# Substitutions in a minibinder against a Solirubrobacter DUF3846 protein

The surface covered by the binder lay mostly on helices of the target, a DUF3846 domain-containing protein from Solirubrobacter. Leucine, isoleucine, alanine and tyrosine side chains formed a largely nonpolar patch there, bordered by arginines and an acidic loop. The binder, a minibinder of 67 residues, laid two helices across it.

Target sequence: MAGSLRCVFYDPEVLDPGSRLNDLAFEACARAEVAVYALAGDESVVEVGGELHAVATEEGSVAFVMRALGLRGDQCIGVGAALAATSVGTVWVGPLELEIRGTFVRVAEEEADLLYQAVISELAQRR

Starting binder sequence: MKINVELSDDEIEVLRRVEPVVRARFVRLNKEYDELEEDEDFMEEYYATRSLDLLLNDIIVEWNRQQ

Predicted structure:
């Protein structure tokens, strides 16, 4: 049973550049007080709309942010296959992803605008 | 203007089943935006679908928060 959504980590490589739905996803997170972090290279994340740039040397940057904010995996989602190796409770991938599967994996209905689909769905489903 | 609406458990469940359909439609319309942004009928559907998906999400999220 998933808890309230508190944080979204996404891989910028799965965004559709220039899509108008990206800002809608960020706005939905802001209204729900959900923090959003973009993967920024191998071992860092950058807060969207904020100033935090976390770089971790021993644990992954995602794990570091979750620990620093006191978050459990079931309060976090990852968007993009790269997040499958992290401790987020749910990872969203597109329908063309063939390698990442499991009970923690959700497959979006459309390949485009994965971030929007993940954010809107998780906000609607969680209590 | 604000309105106050009470929803039964059955009514909210209908909205939960409808929102994913509207969401998928909006994502599909957005794929065609760059080609059809000058088409008035397309843009009417685009913004109506956008507004509906966001409204349904806001209703469901607020209902969840009050539980």
């Amino acid at each position: 049973m998933a808890g309230s959504l508190r944080c979204v980590f996404y891989d910028p490589e799965v965004l559709d550049p220039g899509s108008r739905l990206n800002d809608l996803a960020f706005e939905a997170c802001a209204r729900a007080e959900v923090a959003v972090y973009a993967l920024a290279g191998d071992e860092s994340v950058v807060e969207v709309g904020g100033e935090l740039h976390a770089v971790a040397t021993e644990e992954g940057s995602v794990a570091f942010v979750m620990r620093a904010l006191g978050l459990r995996g079931d309060q976090c989602i990852g968007v993009g296959a790269a997040l499958a190796a992290t401790s987020v409770g749910t990872v969203w991938v597109g329908p063309l992803e063939l390698e990442i599967r499991g009970t923690f994996v959700r497959v979006a209905e459309e390949e485009a605008d994965l971030l929007y689909q993940a954010v809107i769905s998780e906000l609607a489903q969680r209590r | 203007m604000k309105i106050n609406v009470e929803l039964s458990d059955d009514e909210i469940e209908v909205l939960r089943r409808v929102e994913p359909v509207v969401r998928a439609r909006f994502v599909r319309l957005n794929k065609e935006y760059d080609e059809l942004e000058e088409d008035e009928d397309f843009m009417e559907e685009y913004y109506a679908t956008r507004s509906l998906d966001l409204l349904l999400n806001d209703i469901i999220v607020e209902w969840n928060r009050q539980q």

Every structure and binding outcome described here was computed rather than measured. Each variant carried one substitution, chosen by a script, and was compared with the working design, the best sequence up to that point.

## Helix 1 beside the target's R20 and L21

The predicted outcome of N30D for engagement of the target was a large loss. In helix 1 of the binder, N30 had hydrogen-bonded to the target's S19 and D113 while resting against L21. With aspartate there, the binder could not be placed reliably. Aspartate has nearly the shape of asparagine, but its charged side chain cannot donate a hydrogen bond and would be expected to repel D113. The starting sequence remained the working design.

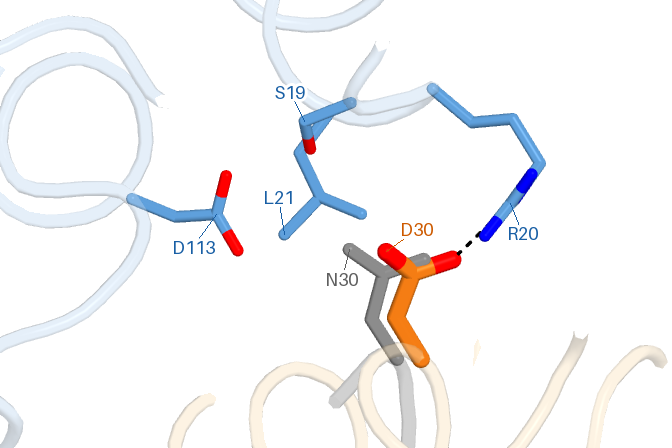
Binder substitution N30D, with the old side chain in gray, the new one in orange, and target residues S19, R20, L21 and D113 in blue. The close-ups each come from a single predicted structure, whose polar contacts are dashed; some don't hold up in repeat predictions, and the text doesn't count them.

The Y33W variant was predicted to bind about as well as the working design. The binder's Y33, about a turn farther along helix 1, lay against the target's R20, and tryptophan did the same. Either aromatic ring can offer a flat face to an arginine, and the larger one apparently added nothing useful. Tyrosine was retained.

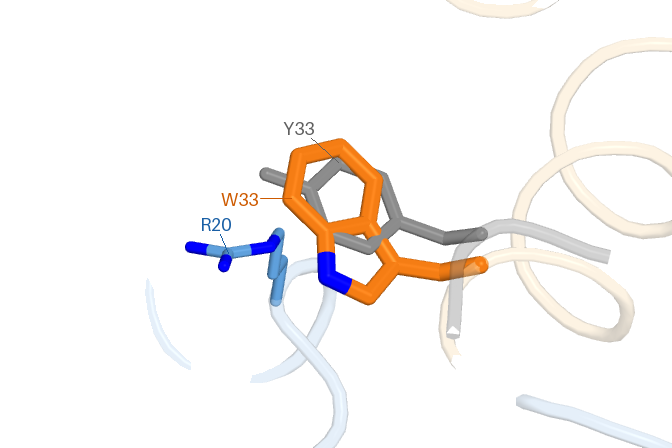
Binder substitution Y33W beside target residue R20.

## The loop before helix 1

Introducing L7A into the binder greatly raised its predicted affinity for the target. Position 7 sat in a loop, where neither leucine nor alanine made a lasting contact with the target, so the contacts did not explain the gain. Removing a bulky nonpolar side chain may have altered how the binder folded or presented its helices, but this was conjecture. The L7A variant became the working design.

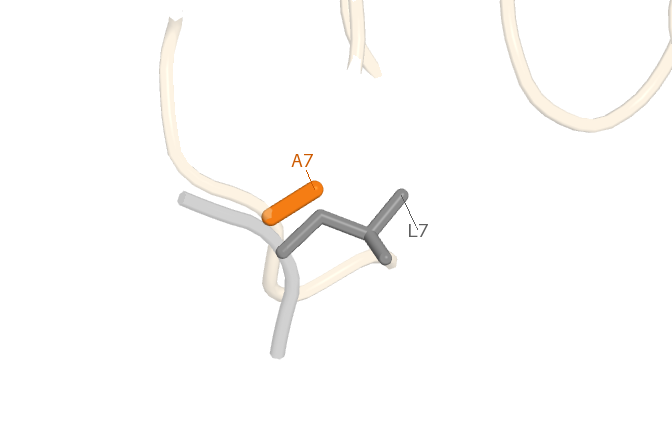
Binder substitution L7A, with no target residue near enough to be drawn.

## Helix 1 across the target's L21, D113 and Y116

N30D, now made alongside L7A, again seemed to hurt predicted binding badly. This time the complex could be examined. The binder's D30 stayed against the target's L21 and formed a salt bridge and a backbone hydrogen bond with R20, but it gave up the bonds to S19 and D113 and placed its negative charge near that of D113. The binder's R16 also lost its hydrogen bond to the backbone of target A124. The new attraction to R20 apparently could not repay these costs, and the substitution was dropped.

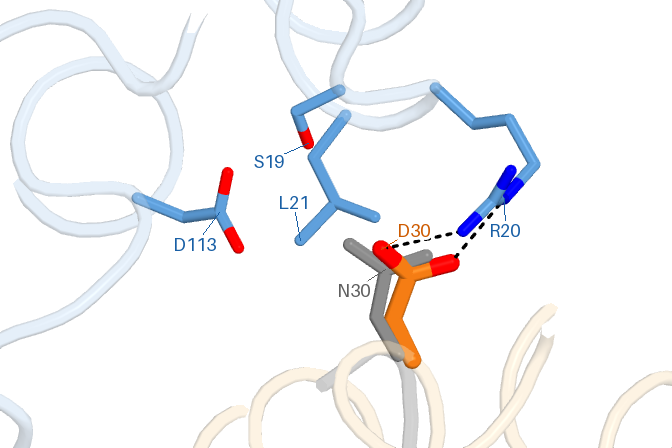
Binder substitution N30D among target residues S19, R20, L21 and D113.

The computed outcome of V27I was a large loss in binding. The binder's V27, on helix 1, fitted among the target's E110, A112, D113 and Q117. Isoleucine kept these neighbors and also reached Y116, while the binder's A24 came against target E110. However, the hydrogen bond from binder N30 to target D113 disappeared. One extra carbon may have shifted the helix enough to trade a well-placed polar bond for less valuable packing. Valine stayed.

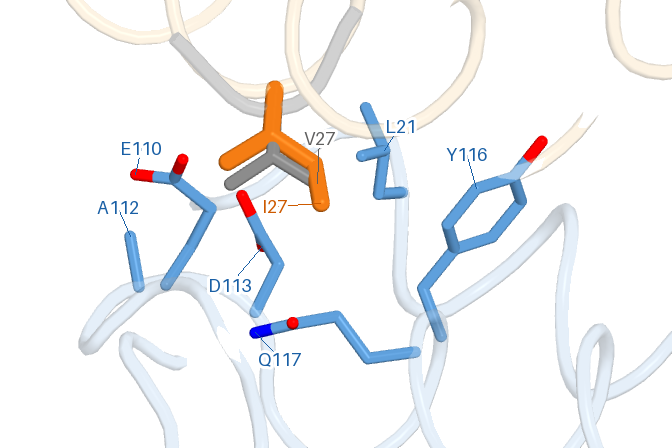
Binder substitution V27I with target residues L21, E110, A112, D113, Y116 and Q117.

For the F26Y variant, the modelled interface was far weaker. The binder's F26 had nestled against the target's L21, L24 and Y116, and the tyrosine variant yielded no dependable bound arrangement. The site was probably too snug and nonpolar for an added hydroxyl, which needs both room and a hydrogen-bonding partner. The working design kept phenylalanine.

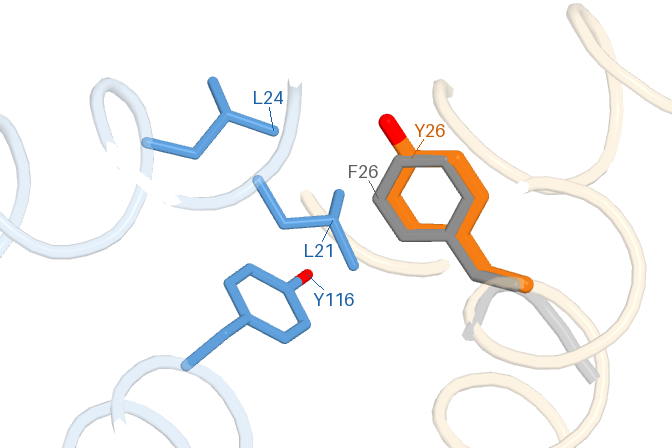
Binder substitution F26Y with target residues L21, L24 and Y116.

Introducing N30S sharply lowered the binder's expected affinity. Serine preserved the contact with the target's L21 and the hydrogen bond to D113, but not the bond to S19. It brought no negative charge, so repulsion could not be the whole explanation at position 30. More likely, the site favored the reach of asparagine's amide, which can join partners on either side. Serine was not adopted.

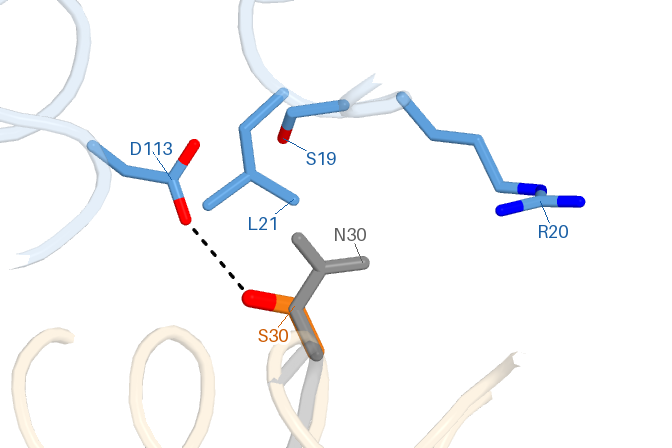
Binder substitution N30S among target residues S19, R20, L21 and D113.

## Helix 2 at the target's A124

I60M appeared to hurt modelled binding severely. The binder's I60, on helix 2, leaned on the target's A124, as did methionine. The losses came on helix 1, where binder R16 gave up its hydrogen bond to the backbone of target A124 and binder R23 left target S121. The longer, more flexible side chain may have changed how the two helices sat on the target. It was not carried forward.

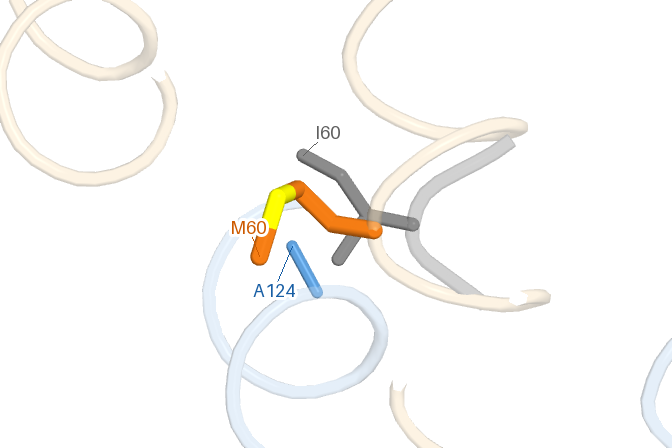
Binder substitution I60M beside target residue A124.

The predicted outcome of I60V was also a large loss. Valine still touched the target's A124, and no change in contacts accounted for the result. Since both a longer and a shorter nonpolar side chain fared poorly, the particular shape of isoleucine seemed to matter, and it remained in place.

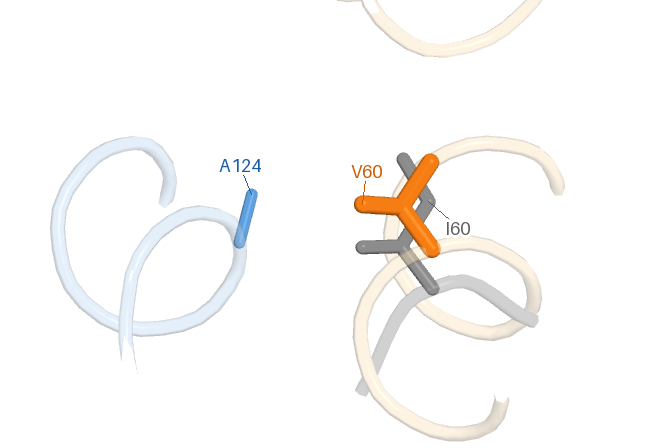
Binder substitution I60V beside target residue A124.

## In and around the nonpolar patch

The F26W variant was predicted to bind far worse than the working design. Where the binder's phenylalanine had met the target's L21, L24 and Y116, tryptophan left the placement of the binder uncertain. Like tyrosine, it is larger than phenylalanine and carries a polar group, so both results suggested a site fitted to a plain phenyl ring. F26 was kept.

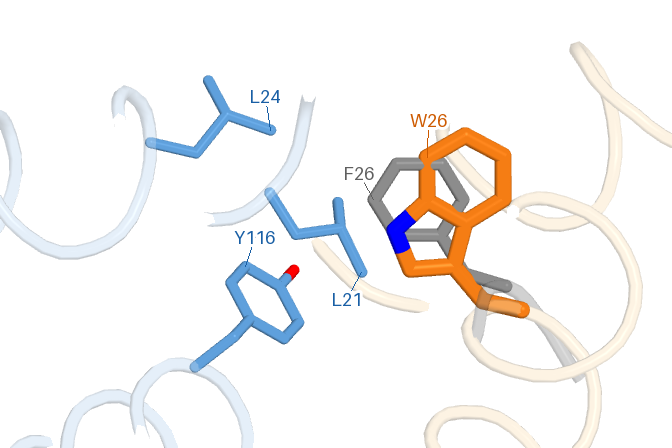
Binder substitution F26W with target residues L21, L24 and Y116.

Introducing E19Y into helix 1 greatly lowered the computed affinity. The binder's E19 had only grazed the target's I120, yet the tyrosine variant gave no trustworthy complex. So slight a contact did not explain the loss, although glutamate's charge or flexibility may have mattered at this edge of the interface. The variant was set aside.

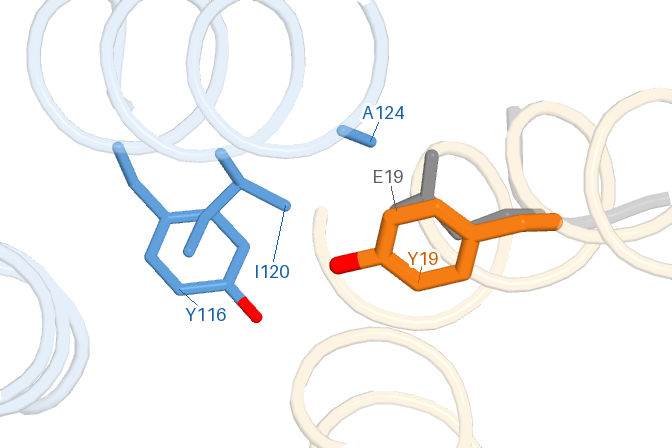
Binder substitution E19Y with target residues Y116, I120 and A124.

N30Y seemed, in the predictions, to do great harm to binding. The binder's N30 had linked the target's S19 and D113 beside L21, and no reliable pose emerged with tyrosine. A large ring probably could not reproduce the short-range hydrogen bonds of an amide. The working design was unchanged.

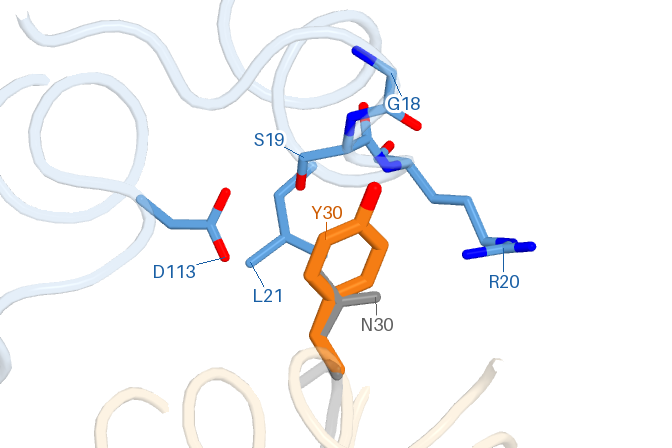
The N30Y variant laid onto the earlier design's pose, with target residues G18, S19, R20, L21 and D113.

For engagement of the target, R50Y brought a large predicted loss. The binder's R50, on helix 2, had rested against the target's L24, whereas the variant could not be positioned with confidence. Arginine can lay its flexible stem on a leucine and leave its charged tip in water, an arrangement that a rigid ring may have been unable to copy. Arginine was retained.

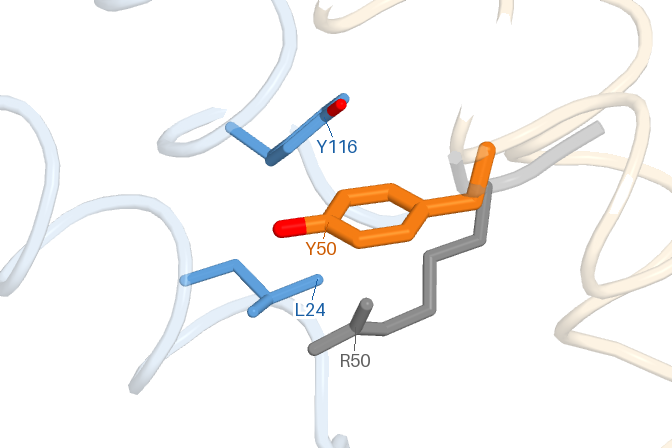
Binder substitution R50Y with target residues L24 and Y116.

For the N30M variant, binding was computed to be far weaker, and no convincing complex was found. Methionine might have suited the target's L21, but it could not replace the hydrogen bonds from binder N30 to target S19 and D113. Together with aspartate, serine and tyrosine, it pointed to a preference for a compact, neutral amide. N30 stayed.

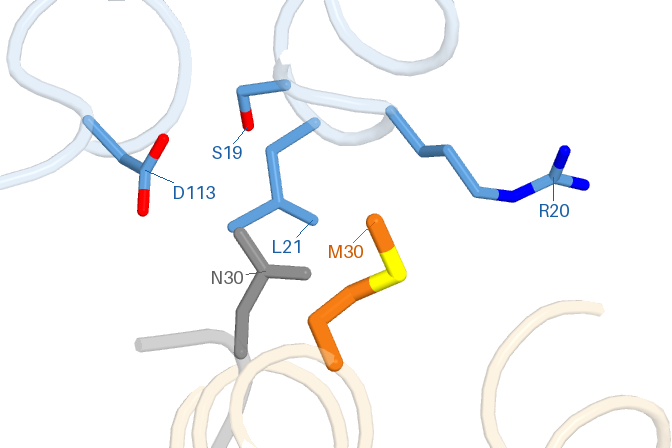
Binder substitution N30M among target residues S19, R20, L21 and D113.

## Along the target's C-terminal helix

Introducing E19W into the binder sharply reduced its predicted affinity. The glancing contact between binder E19 and target I120 gave way to an unresolved binding mode, as it had with tyrosine. Both substitutions added bulk and removed a charge, and these effects could not be separated. The working design still carried L7A alone.

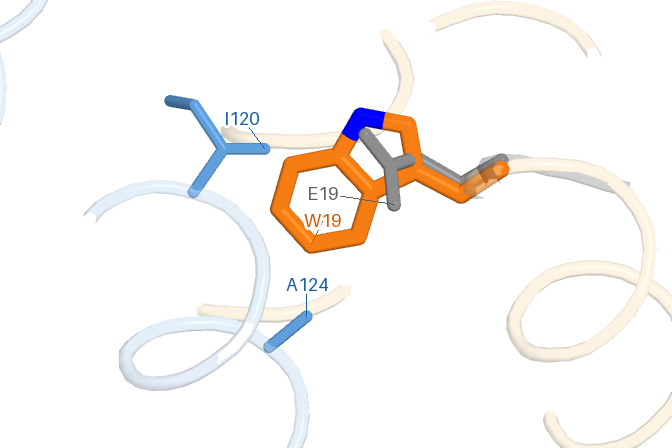
The E19W variant laid onto the earlier design's pose, with target residues I120 and A124.

N57L seemed to help predicted binding. In the working design, N57 on binder helix 2 touched the target's I120, without the hydrogen bond to its backbone seen in the starting complex. Leucine, similar in size but nonpolar, spread across the target's I120, L123 and A124, and probably suited that surface better than an amide did.

Other contacts shifted too. Binder R16 gained a backbone hydrogen bond with target Q125, binder E19 settled against target A124, and binder K31 formed a salt bridge with target E110. Meanwhile, binder V27 parted from target D113, and binder N64 lost its bond to the backbone of target A124. L7A/N57L became the working design.

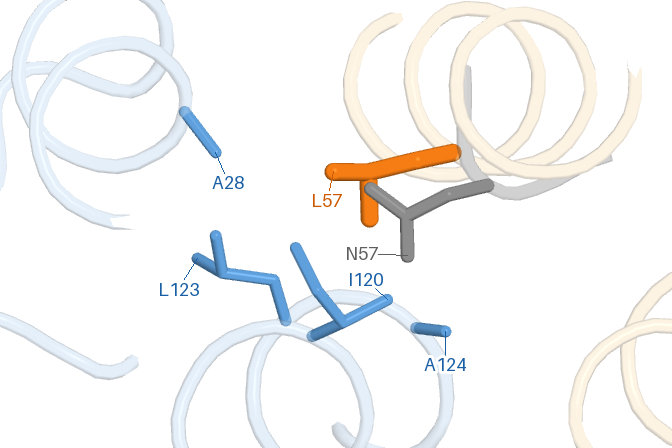
Binder substitution N57L with target residues A28, I120, L123 and A124.

The modelled outcome of P20R was a large loss in binding. The binder's P20, in helix 1, only brushed the target's Q125, and arginine did no more. Elsewhere, binder R23 exchanged packing for a hydrogen bond at target S121, binder N30 gained a backbone hydrogen bond with target R20, and binder R50 formed a salt bridge with target E27. The recently gained contacts of binder R16 with target Q125 and binder E19 with target A124 were lost. Proline often bends a helix, so replacing it may have changed a shape that fitted the target. Proline was kept.

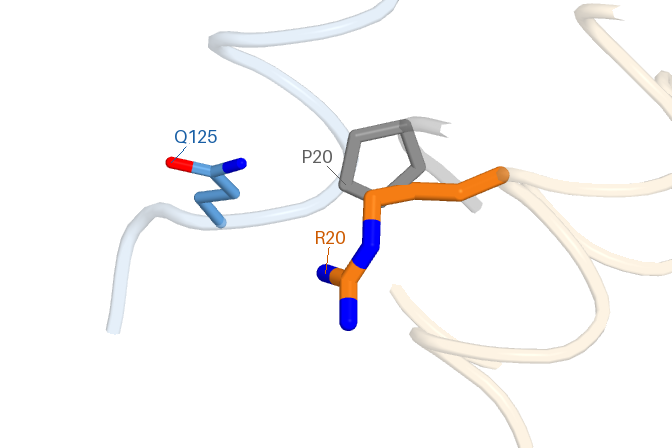
Binder substitution P20R beside target residue Q125.

The E19V variant was expected to bind far more weakly than the working design. Valine preserved glutamate's contact with the target's A124. Binder R23 gained a salt bridge with target E109 and again traded packing for a hydrogen bond at S121, but binder V27 left target Q117 and binder L57 left target I120. Valine is small, so bulk alone could not explain the losses at position 19. All three replacements removed a flexible acidic side chain, which may have helped to steady helix 1 or its nearby arginines. The substitution was discarded.

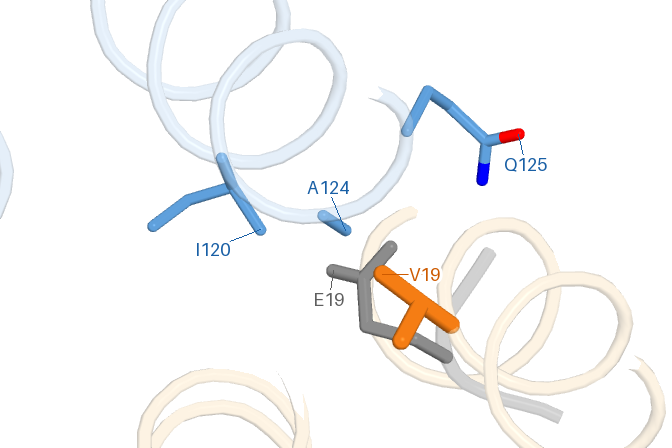
Binder substitution E19V with target residues I120, A124 and Q125.

## The interface as a whole

The best design was L7A/N57L. It was predicted to bind far better than the starting sequence, and its interface was modelled with confidence.

Final binder sequence: MKINVEASDDEIEVLRRVEPVVRARFVRLNKEYDELEEDEDFMEEYYATRSLDLLLLDIIVEWNRQQ

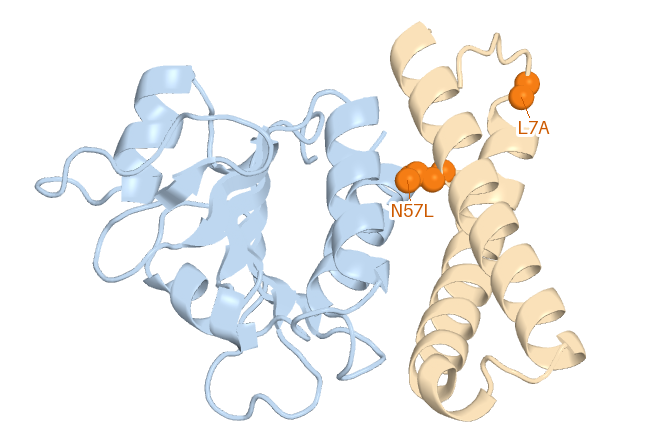
The whole final complex, with the target in pale blue, the binder in pale orange, and the side chains changed by L7A/N57L as orange spheres.

The predictions favored closely fitted nonpolar side chains on the target's hydrophobic patch: binder F26 against L21, L24 and Y116, binder L57 against I120, L123 and A124, and binder I60 against A124. Beside these, they favored a small valine at binder position 27, arginine over tyrosine at 50, and asparagine at 30, which in the final complex hydrogen-bonded to the target's R20 and D113. Binder position 33 accepted tyrosine or tryptophan. Salt bridges lined the rim, joining binder E13, D34 and D58 to target R127, R20 and R31 respectively, and binder R28 and K31 to target E110, although these binder residues were never varied.

The predictions disfavored a negative charge beside the target's D113, larger rings at binder position 26, and even modest changes of shape at 27 and 60. They also argued against treating residues with little or no target contact as free to vary, favoring alanine over leucine at binder position 7 and the retention of E19 and P20.